User: The target is the ERCC4 domain-containing protein from Dethiobacter sp.
Target sequence: MRYHYSEKEIKTLAACLTILHDTREQENGHILSWLDKSGIPHKQRSLQTGDYSIMLPACPELGLPRDIYLAAAVERKSGVDELVETMKDRTRFENELIRGQQLEFFVVLVEDADGYGKIVRGEYRSKYEPKALQASLAALSLRYSCPVHFVPREHSARWMYSHLYWHALERLRRPPAAAWHWRNGSGCPDPTASEALKNVARNERG
Starting minibinder, the first baseline: MSPVEAFYERLKRERPSAAEVRAFFRSVSLEELREAHFLFLQYFYYELDPDDPEVEEYFRALAELGERVR

Folding the sequences together gives this model.
């Protein structure tokens, strides 16, 4: 991946950005429909955590010899009831948050604009005590740097695409040093200096 | 081949124990921390089986490495 792209090159690459949706994601027709109507490429791929991510397809002519999977994901909850059931499986959820903590961008998106209000009032099926739920949600969000957002269901696709897309765009403008390790002879300069800190990866790959 | 690349290729081929992965990550030089974090993050996140219980331990080892990068 090249260290510098012109704004024209960034626009060309950004047009190819592809939404990934996890192979186990279900009941997401409203999201897929919005992506299709918006002309946004998308495909299924197994994800370690999160339901949606974003990738930059290979573009050898612009120094991308292989697909680049960006370190950004969104975990979708279809409503407060699903969020609460997730919170009850504390160990499994914490393992997911640990994996998400490795990403540059990872959030939980709950498809209920009044979701926090419902949490405060205990308006969910579980008997999880509302103050305990509020405390656990805050503690896990802060411990693992994973915000929880409540949005209307009809806007969830727009919200997640906007944030995944702009994350990718910012990475194209300022790629991390680690992104320069991709083999295939397209070593890019180190972003922390005017000249690249290259590793010798091109000479070490068999 | 750098020690990081060599271990990366070994991990893809043999799947060492989480203890071995953690030990290797602790040995990574300051100059190679960002490279190691990126390489293993890409593999762990996109290539490993999400239902493999050892993956959680791999991510815990990676989190330890990531703290040194920051």
């Amino acid at each position: 991946m090249r260290y510098h792209y012109s704004e024209k090159e960034i626009k060309t690459l950004a047009a190819c950005l592809t939404i990934l949706h996890d192979t186990r994601e279900q009941e997401n027709g409203h999201i897929l429909s919005w992506l299709d109507k918006s002309g946004i490429p998308h495909k299924q791929r197994s994800l370690q955590t999160g339901d949606y991510s974003i990738m930059l397809p290979a573009c050898p002519e612009l120094g991308l010899p292989r697909d680049i999977y960006l370190a950004a994901a969104v975990e979708r909850k279809s409503g407060v009831d699903e969020l609460v059931e997730t919170m009850k499986d504390r160990t499994r959820f914490e393992n997911e948050l640990i994996r998400g903590q490795q990403l540059e961008f990872f959030v939980v998106l709950v498809e209920d604009a009044d979701g926090y209000g419902k949490i405060v009032r205990g308006e969910y099926r579980s008997k999880y005590e509302p103050k305990a739920l509020q405390a656990s949600l805050a503690a896990l969000s802060l411990r693992y740097s994973c915000p929880v957002h409540f949005v209307p269901r009809e806007h969830s696709a727009r919200w997640m695409y906007s944030h995944l897309y702009w994350h990718a765009l910012e990475r194209l403008r300022r790629p991390p040093a680690a992104a320069w390790h991709w083999r295939n002879g397209s070593g890019c300069p180190d972003p922390t200096a005017s000249e690249a800190l290259k590793n010798v990866a091109r000479n070490e790959r068999g | 081949m750098s020690p990081v690349e060599a271990f990366y290729e070994r991990l893809k081929r043999e799947r060492p124990s989480a203890a071995e992965v953690r030990a290797f990550f602790r040995s990574v030089s300051l100059e190679e921390l960002r490279e190691a974090h990126f390489l293993f993050l890409q593999y762990f996140y996109y290539e490993l089986d999400p239902d493999d219980p050892e993956v959680e331990e791999y991510f815990r080892a990676l989190a330890e490495l990531g703290e040194r990068v920051r």
Structures and changes in binding alike are computed here; none has been measured. The first mutant is E47D + R60A, which shortens an acid in helix 3 and strips a positive charge from helix 4. The baseline has no dependable predicted pose, so neither old residue has a contact to name. What does this pair do to the binder's affinity for the target?

Advisor: It lowers it, by prediction. The mutant has no trustworthy pose either, so contacts can't explain the drop or divide it between the two substitutions. The baseline stays as it was.

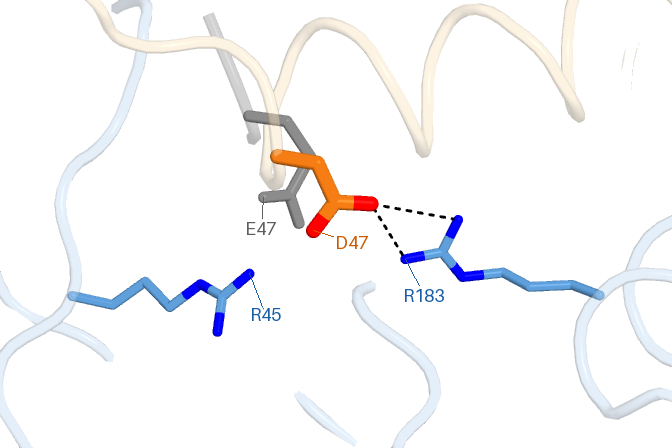
Close-up of E47D, with the old side chain gray, the new one orange and the target's Arg45 and Arg183 blue. Throughout, dashed lines are the polar contacts of just the one model drawn; the text goes by what most predictions agree on, which may be fewer bonds.

User: Next is F25L + P50E. Phe25 is in helix 2, and Pro50 is in the loop between helices 3 and 4. Again, no contact is known for either. Verdict?

Advisor: Detrimental, according to the model. Still no reliable pose emerges, so the reason stays open. P50E does put a negative charge in that loop, but F25L changes at the same time, and neither is tested alone. The baseline is unchanged.

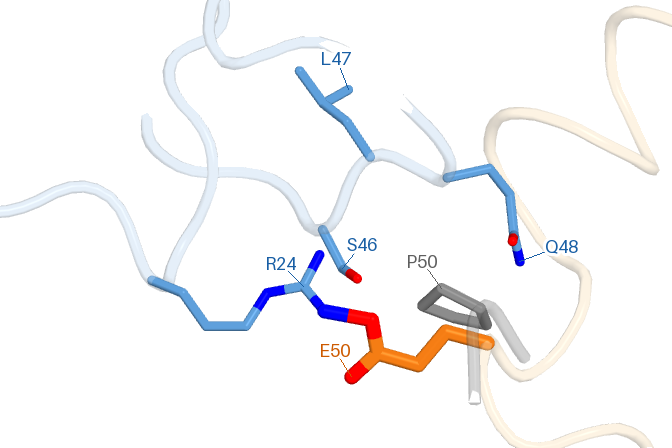
Close-up of P50E, with the target's Arg24, Ser46, Leu47 and Gln48.

User: Then L39I + P50K. Leu39 is in helix 3, and the loop proline is now replaced by a positive residue. The old contacts remain unknown. What happens to binding of the target when the binder carries both?

Advisor: Binding probably improves, and by a large margin. The model now places Lys50 in a salt bridge with the target's Asp22. Its side chain also hydrogen-bonds the backbone of target Leu47 and lies against Arg24 and Gln48. A positive charge suits Asp22, which probably helps, although Arg24 is a like charge close by. Ile39 has no lasting contact with the target, but its share can't be ruled out. Both substitutions are carried forward.

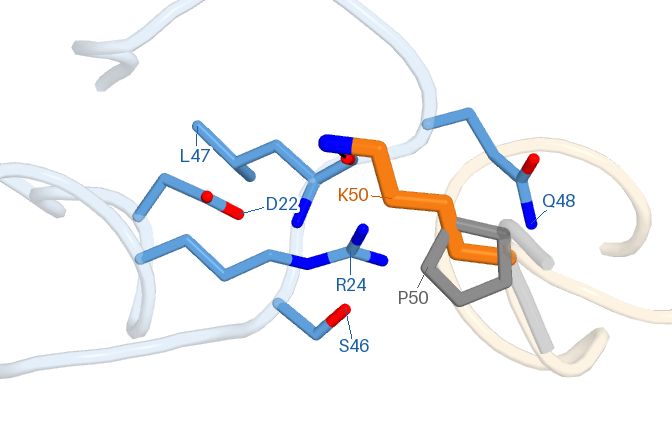
Close-up of P50K, with the target's Asp22, Arg24, Ser46, Leu47 and Gln48.

User: On that new baseline, take K12Y + F59D. Lys12, in helix 1, hydrogen-bonds target Ser186. Phe59, in helix 4, lies against target Gln48 and Arg99. Tell me whether the pair affects how the binder binds the target.

Advisor: It seems to: predicted binding weakens greatly. The model loses its confident placement, so no new contacts can be read. One plausible reason is that F59D swaps a large aromatic surface for a small charged group, but K12Y could also contribute. Lys12 and Phe59 stay in the baseline.

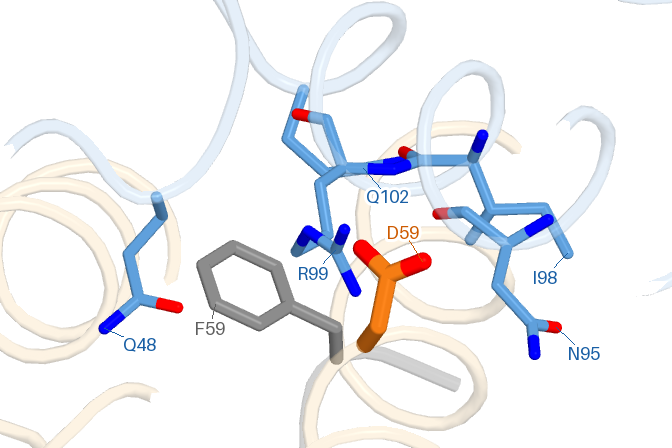
F59D laid onto the earlier design's pose, with the target's Gln48, Asn95, Ile98, Arg99 and Gln102.

User: Now a single substitution, Y45S, in helix 3. Tyr45 packs against target Leu47, Gln48, Thr49 and Leu103, and its side chain hydrogen-bonds the backbone of Thr49. True or false: this mutant would outperform the baseline in binding the target?

Advisor: True, it is predicted to outperform it. The contacts don't say why. Ser45 only grazes target Gln48 and Leu103, and elsewhere the binder's Glu47 loses a salt bridge with target Arg45. Since Y45S is alone here, the predicted gain does belong to it. Ser45 joins the baseline.

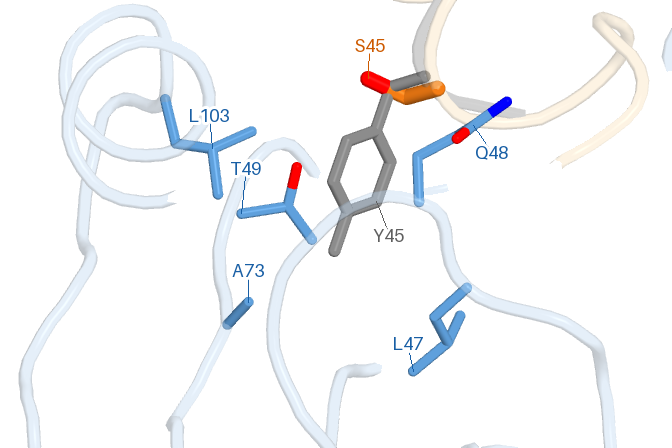
Close-up of Y45S, with the target's Leu47, Gln48, Thr49, Ala73 and Leu103.

User: Next, E56K + L62F, both in helix 4. Glu56 forms a salt bridge with target Arg99 and packs on Asn95, while Leu62 rests on target Gln102. Classify the effect on interface affinity: enhancing, neutral or detrimental?

Advisor: Detrimental, and strongly so in the prediction. No confident pose survives. E56K would set a positive charge where an acid had been paired with Arg99, so repulsion is a likely contributor. The effect of L62F can't be separated from it. The baseline keeps Glu56 and Leu62.

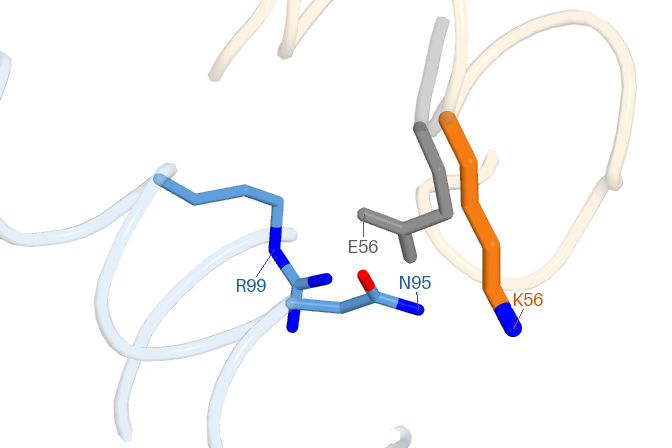
E56K laid onto the earlier design's pose, with the target's Asn95 and Arg99.

User: Back to the loop with K50L + G66H. Lys50 has its salt bridge with target Asp22, a side-chain hydrogen bond to the backbone of Leu47, and packing on Arg24, Leu47 and Gln48. Gly66, in helix 4, just grazes target Gln102. What does the pair do to affinity?

Advisor: It lowers it sharply, the model expects. The binder no longer has a dependable placement. Leucine is uncharged and can't replace the salt bridge to Asp22, which probably matters, though G66H may add to the damage. Lys50 and Gly66 remain.

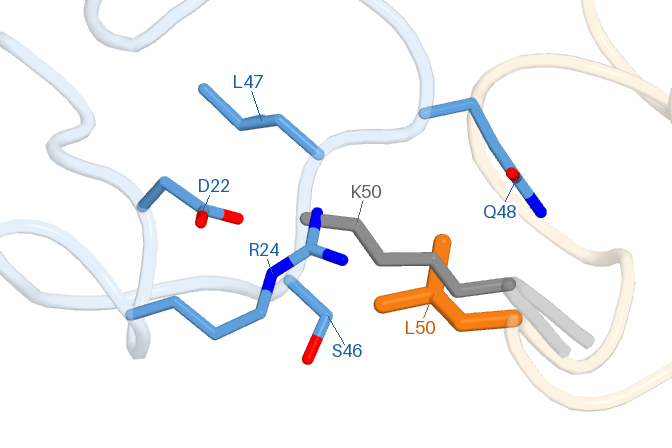
Close-up of K50L, with the target's Asp22, Arg24, Ser46, Leu47 and Gln48.

User: A triple mutant: H37K + D49L + L62E. His37, in helix 3, hydrogen-bonds target Gln102 and packs on it. Leu62, in helix 4, packs on the same glutamine. Asp49, in the loop, uses its backbone to hydrogen-bond target Gln48. Verdict?

Advisor: Detrimental, with a large predicted loss. The pose becomes unreliable, so no replacement contacts can be described. L62E puts a charge where a greasy side chain had packed, which may hurt, but three changes arrive together and none can be singled out. The baseline is kept.

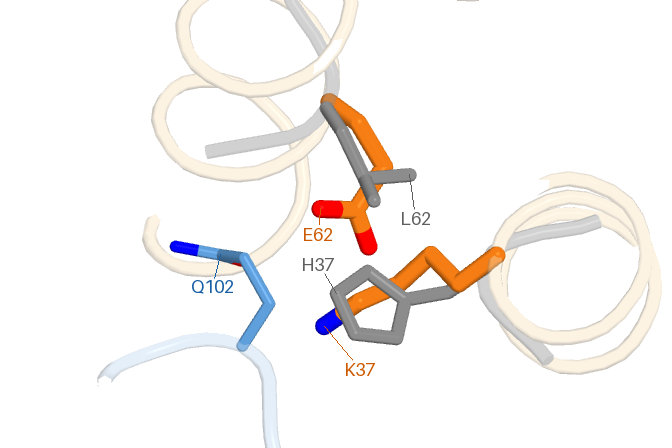
H37K and L62E laid onto the earlier design's pose, with the target's Gln102.

User: Next comes E5I + S45Q. Glu5, in helix 1, has no lasting target contact. Ser45 only skims target Gln48 and Leu103. What happens to binding of the target when the binder carries both?

Advisor: Binding probably improves. Gln45's side chain is modelled hydrogen-bonding Thr49 of the target, both its side chain and its backbone, and packing on it. The backbones of Gln45 and target Gln48 also hydrogen-bond. Ile5 now packs on target Trp182 and Gly187. A longer polar side chain at 45 suits these polar partners, a likely part of the gain, but Ile5 may share in it. Both enter the baseline.

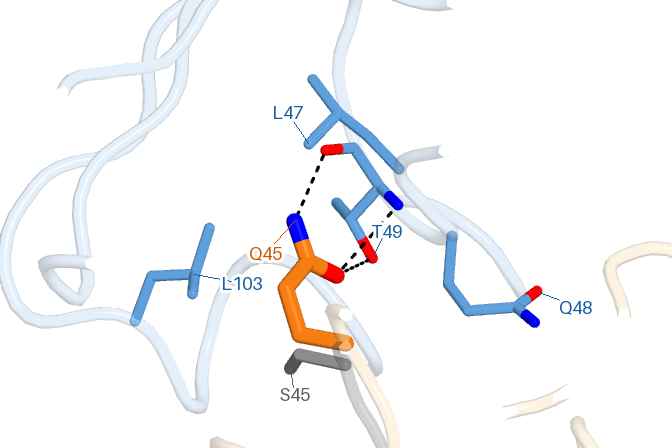
Close-up of S45Q, with the target's Leu47, Gln48, Thr49 and Leu103.

User: Another triple: E35L + K50R + L65I. Glu35, in helix 3, lightly touches target Ala178. Lys50 has its salt bridge with Asp22, packing on Arg24 and a side-chain hydrogen bond to the backbone of Leu47. Leu65, in helix 4, has no steady contact. Tell me whether this affects how the binder binds the target.

Advisor: It seems to: predicted binding improves. Arg50 keeps the salt bridge with target Asp22 and the packing on Arg24. It gives up the Leu47 bond but gains hydrogen bonds to Thr23 and Ser46. Arginine's larger polar, charged group may explain part of the gain. Leu35 still only touches Ala178, and Ile65 has no steady contact, yet neither is tested apart from K50R. All three are carried forward.

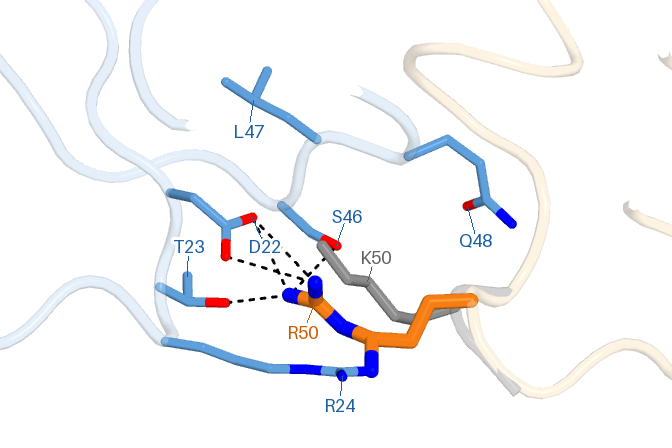
Close-up of K50R, with the target's Asp22, Thr23, Arg24, Ser46, Leu47 and Gln48.

User: With that as the baseline, consider Y8N + F38T. Tyr8, in helix 1, has no lasting target contact, while Phe38, in helix 3, packs on target Ala178. True or false: this mutant would outperform the baseline?

Advisor: False; it is predicted to underperform by a wide margin. The binder shifts on the target. Thr38 packs on Ala179 instead of Ala178, and the binder's Arg60 loses its packing on target Ile98. Threonine offers much less nonpolar surface than phenylalanine, a plausible reason, but Y8N is present too. Tyr8 and Phe38 stay.

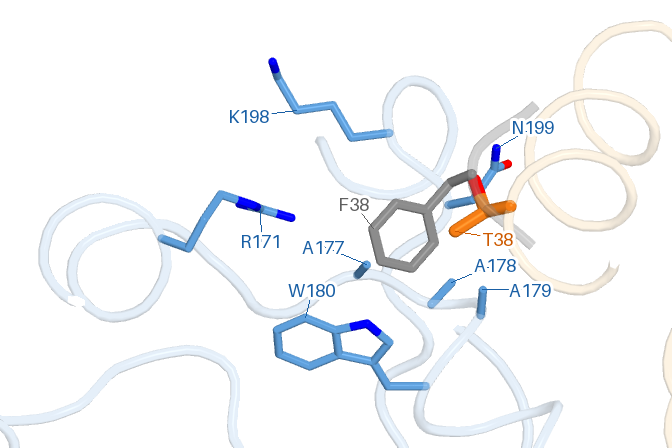
Close-up of F38T, with the target's Arg171, Ala177, Ala178, Ala179, Trp180, Lys198 and Asn199.

User: Now Y8K + Y46L. Tyr8 is still without a steady contact. Tyr46, in helix 3, packs on target Leu47, Tyr69 and Leu70. Its side chain hydrogen-bonds Ser53 and the backbone of Leu70, and its own backbone bonds to Arg45. Classify the effect: enhancing, neutral or detrimental?

Advisor: Detrimental, with a large expected drop. Leu46 packs only on target Arg45 and Tyr69, and the whole pose moves. Leucine has no hydroxyl, so the side-chain hydrogen bonds to Ser53 and Leu70 are gone, a likely cause. Lys8 makes just a faint contact with target Trp182, though its effect isn't isolated. The baseline holds.

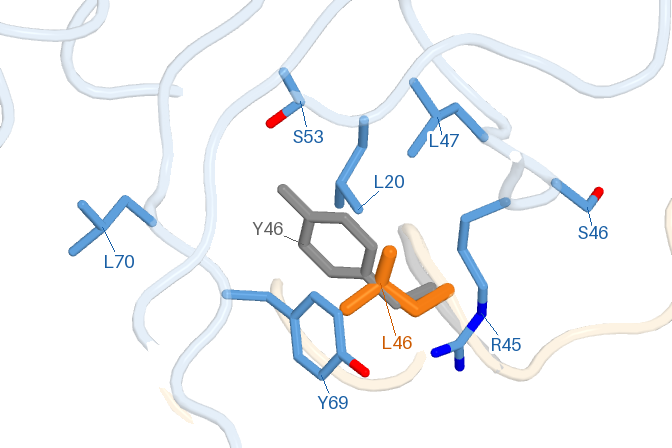
Close-up of Y46L, with the target's Leu20, Arg45, Ser46, Leu47, Ser53, Tyr69 and Leu70.

User: Next, D49E + A63V. Asp49, in the loop, lightly touches target Gln48. Ala63, in helix 4, does the same with Ile98 and Gln102. What does the pair do to affinity?

Advisor: It lowers it a great deal, by prediction. Glu49 still only skims Gln48, and Val63 touches Gln102 but not Ile98. The pose shifts, and the binder's Glu56 loses its salt bridge with target Arg99. Valine's extra bulk may crowd a tight spot, but D49E could be involved. Neither substitution is kept.

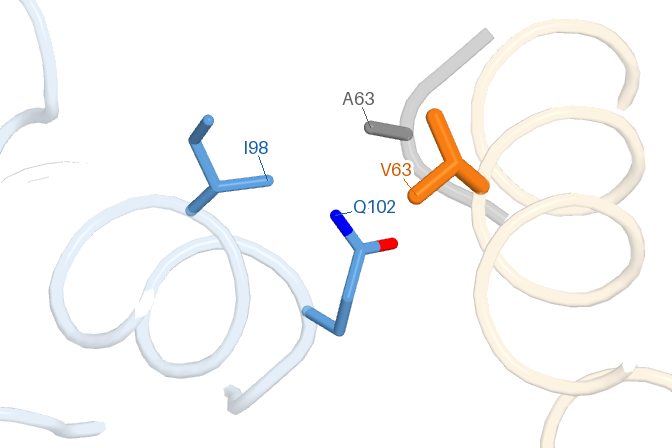
Close-up of A63V, with the target's Ile98 and Gln102.

User: Helix 1 again, with I5V + E9M. Ile5 packs on target Pro189 in the baseline, and Glu9 sits near Asp190, a like charge. Verdict?

Advisor: Neutral, as far as the model can tell. Val5 loses steady contact with the target, while Met9 packs on Pro189 and Leu197. Losing one nonpolar contact and gaining another, along with relief from the like charge, may roughly cancel out. The baseline retains Ile5 and Glu9.

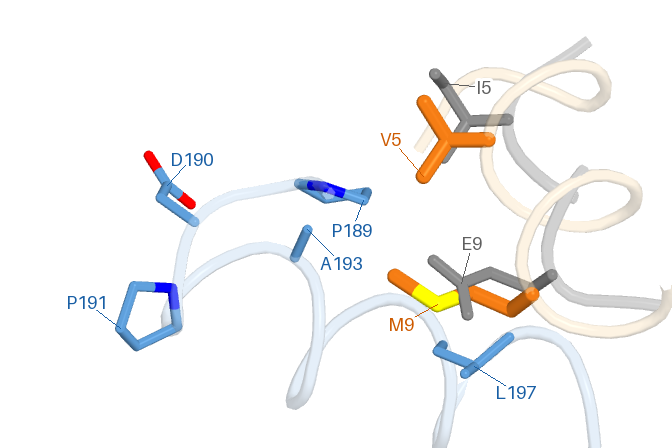
Close-up of I5V and E9M, with the target's Pro189, Asp190, Pro191, Ala193 and Leu197.

User: Then F38W + R70Q. Phe38 packs on target Ala178, and Arg70, at the binder's C-terminal end, brushes Gln101 and Gln102. What happens to binding of the target with both?

Advisor: Binding probably deteriorates. Trp38 packs on Ala179 rather than Ala178, and Gln70 brushes the same two glutamines as before. The backbones of the binder's Leu48 and Asp49 even gain hydrogen bonds to target Gln48, so the contacts don't account for the loss. Tryptophan's greater size may fit poorly, but R70Q isn't excluded. The baseline is unchanged.

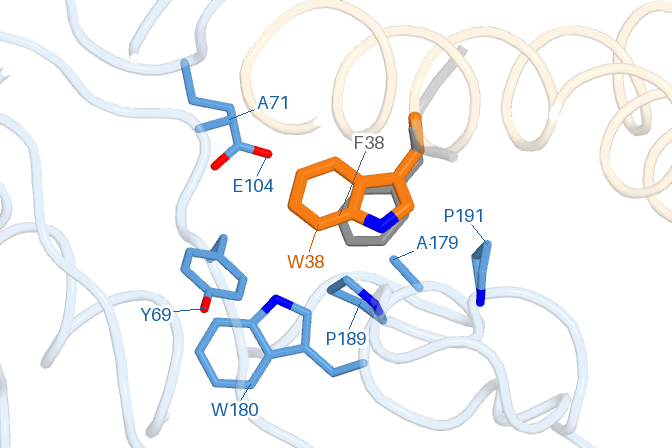
Close-up of F38W, with the target's Tyr69, Ala71, Glu104, Ala179, Trp180, Pro189 and Pro191.

User: Next, Q45V + E56Q. Gln45 hydrogen-bonds target Gln48 and Thr49 and packs on Thr49 and Leu103. Glu56 has its salt bridge with Arg99 and packs on Asn95 and Arg99. Tell me whether the pair affects how the binder binds the target.

Advisor: It seems to: binding is predicted to weaken severely, and the confident pose disappears. Valine's side chain can't hydrogen-bond, and neutral glutamine can't form a salt bridge with Arg99. Either loss could be responsible, or both. Gln45 and Glu56 stay.

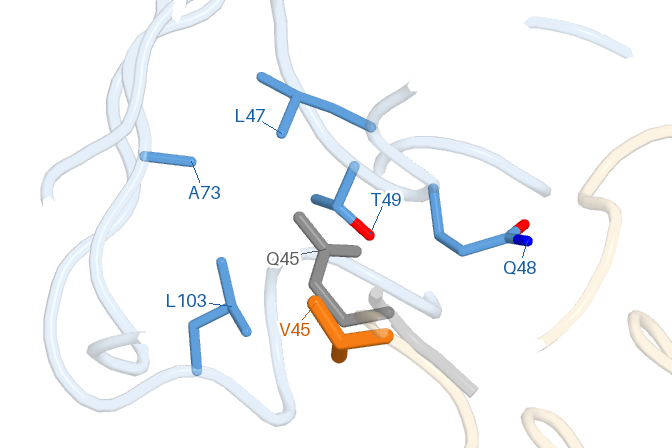
Close-up of Q45V, with the target's Leu47, Gln48, Thr49, Ala73 and Leu103.

User: A single substitution now: F59L in helix 4, where Phe59 packs on target Gln48 and Arg99. True or false: it would outperform the baseline?

Advisor: False; it is expected to fall far short. Leu59 still packs on the same two target residues, so its own contacts don't explain the loss. The pose shifts, however, and the binder's His37 loses its hydrogen bond to target Gln102. Perhaps the aromatic ring is needed to hold the placement. The effect is F59L's alone, and Phe59 stays.

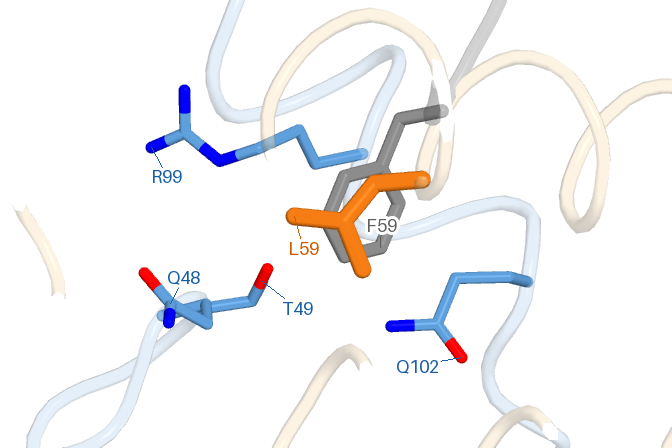
Close-up of F59L, with the target's Gln48, Thr49, Arg99 and Gln102.

User: And Q45T + D49E + A63Q? Gln45 has its hydrogen bonds to Gln48 and Thr49, Asp49 skims Gln48, and Ala63 lightly touches Ile98 and Gln102. Classify it: enhancing, neutral or detrimental?

Advisor: Detrimental, by a large predicted margin. Thr45 merely grazes target Gln48 and Leu103. Glu49's backbone gains a hydrogen bond to Gln48, and Gln63 packs on Ile98 and hydrogen-bonds Gln101, but the pose shifts. The shorter threonine probably can't reach what Gln45 reached, though the three effects can't be separated. The baseline stands.

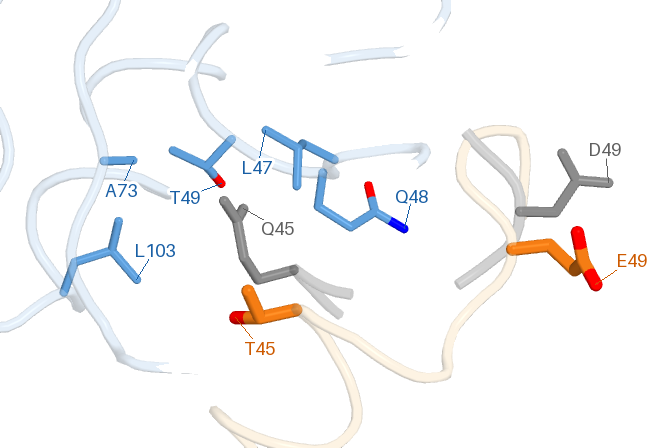
Close-up of Q45T and D49E, with the target's Leu47, Gln48, Thr49, Ala73 and Leu103.

User: Which design is the overall best?

Advisor: The one formed when E35L + K50R + L65I joined the baseline. Against the starting design it carries E5I, E35L, L39I, Y45Q, P50R and L65I, and it is predicted to bind far better.
Final design: MSPVIAFYERLKRERPSAAEVRAFFRSVSLEELRLAHFIFLQYFQYELDRDDPEVEEYFRALAEIGERVR

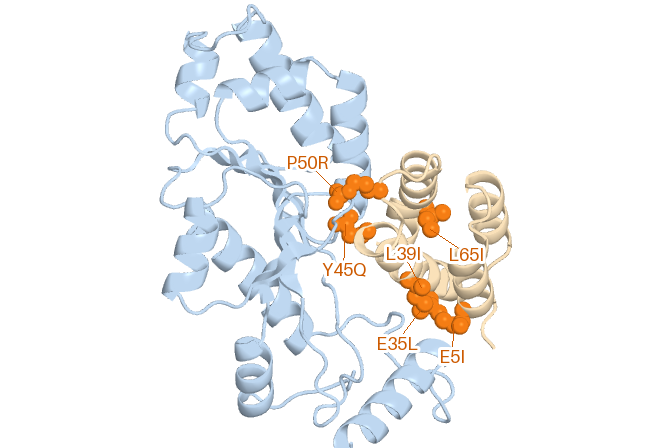
The whole final complex, target pale blue and binder pale orange, with the side chains that differ from the start as orange spheres.

User: So what does this target want from a binder?

Advisor: The predictions favor a positive residue at 50, facing target Asp22. Lysine arrives with a large gain and arginine with a further one, while mutants with glutamate or leucine there do worse, always alongside other changes.

At 45, they favor a polar side chain long enough to hydrogen-bond Thr49. Serine beats tyrosine on its own, glutamine comes in with another gain, and mutants with valine or threonine fall well behind.

Phe59 has the clearest case for an aromatic, since leucine alone is predicted to cost a lot. Tyr46 appears to need both its ring and its hydroxyl, and Phe38 seems to suit its place better than threonine or tryptophan, but those substitutions were all tested in company.

Glu56 fits beside target Arg99, so avoid a neutral or positive replacement. Leu62 and His37 both meet Gln102: keep 62 nonpolar but no bulkier than leucine, and be wary of lysine at 37. Position 63 probably wants to stay small, although both larger residues tried there came with D49E, so Asp49 is best left alone too.

Helix 1 looks more forgiving at positions 5 and 9, where I5V + E9M leaves predicted affinity about level.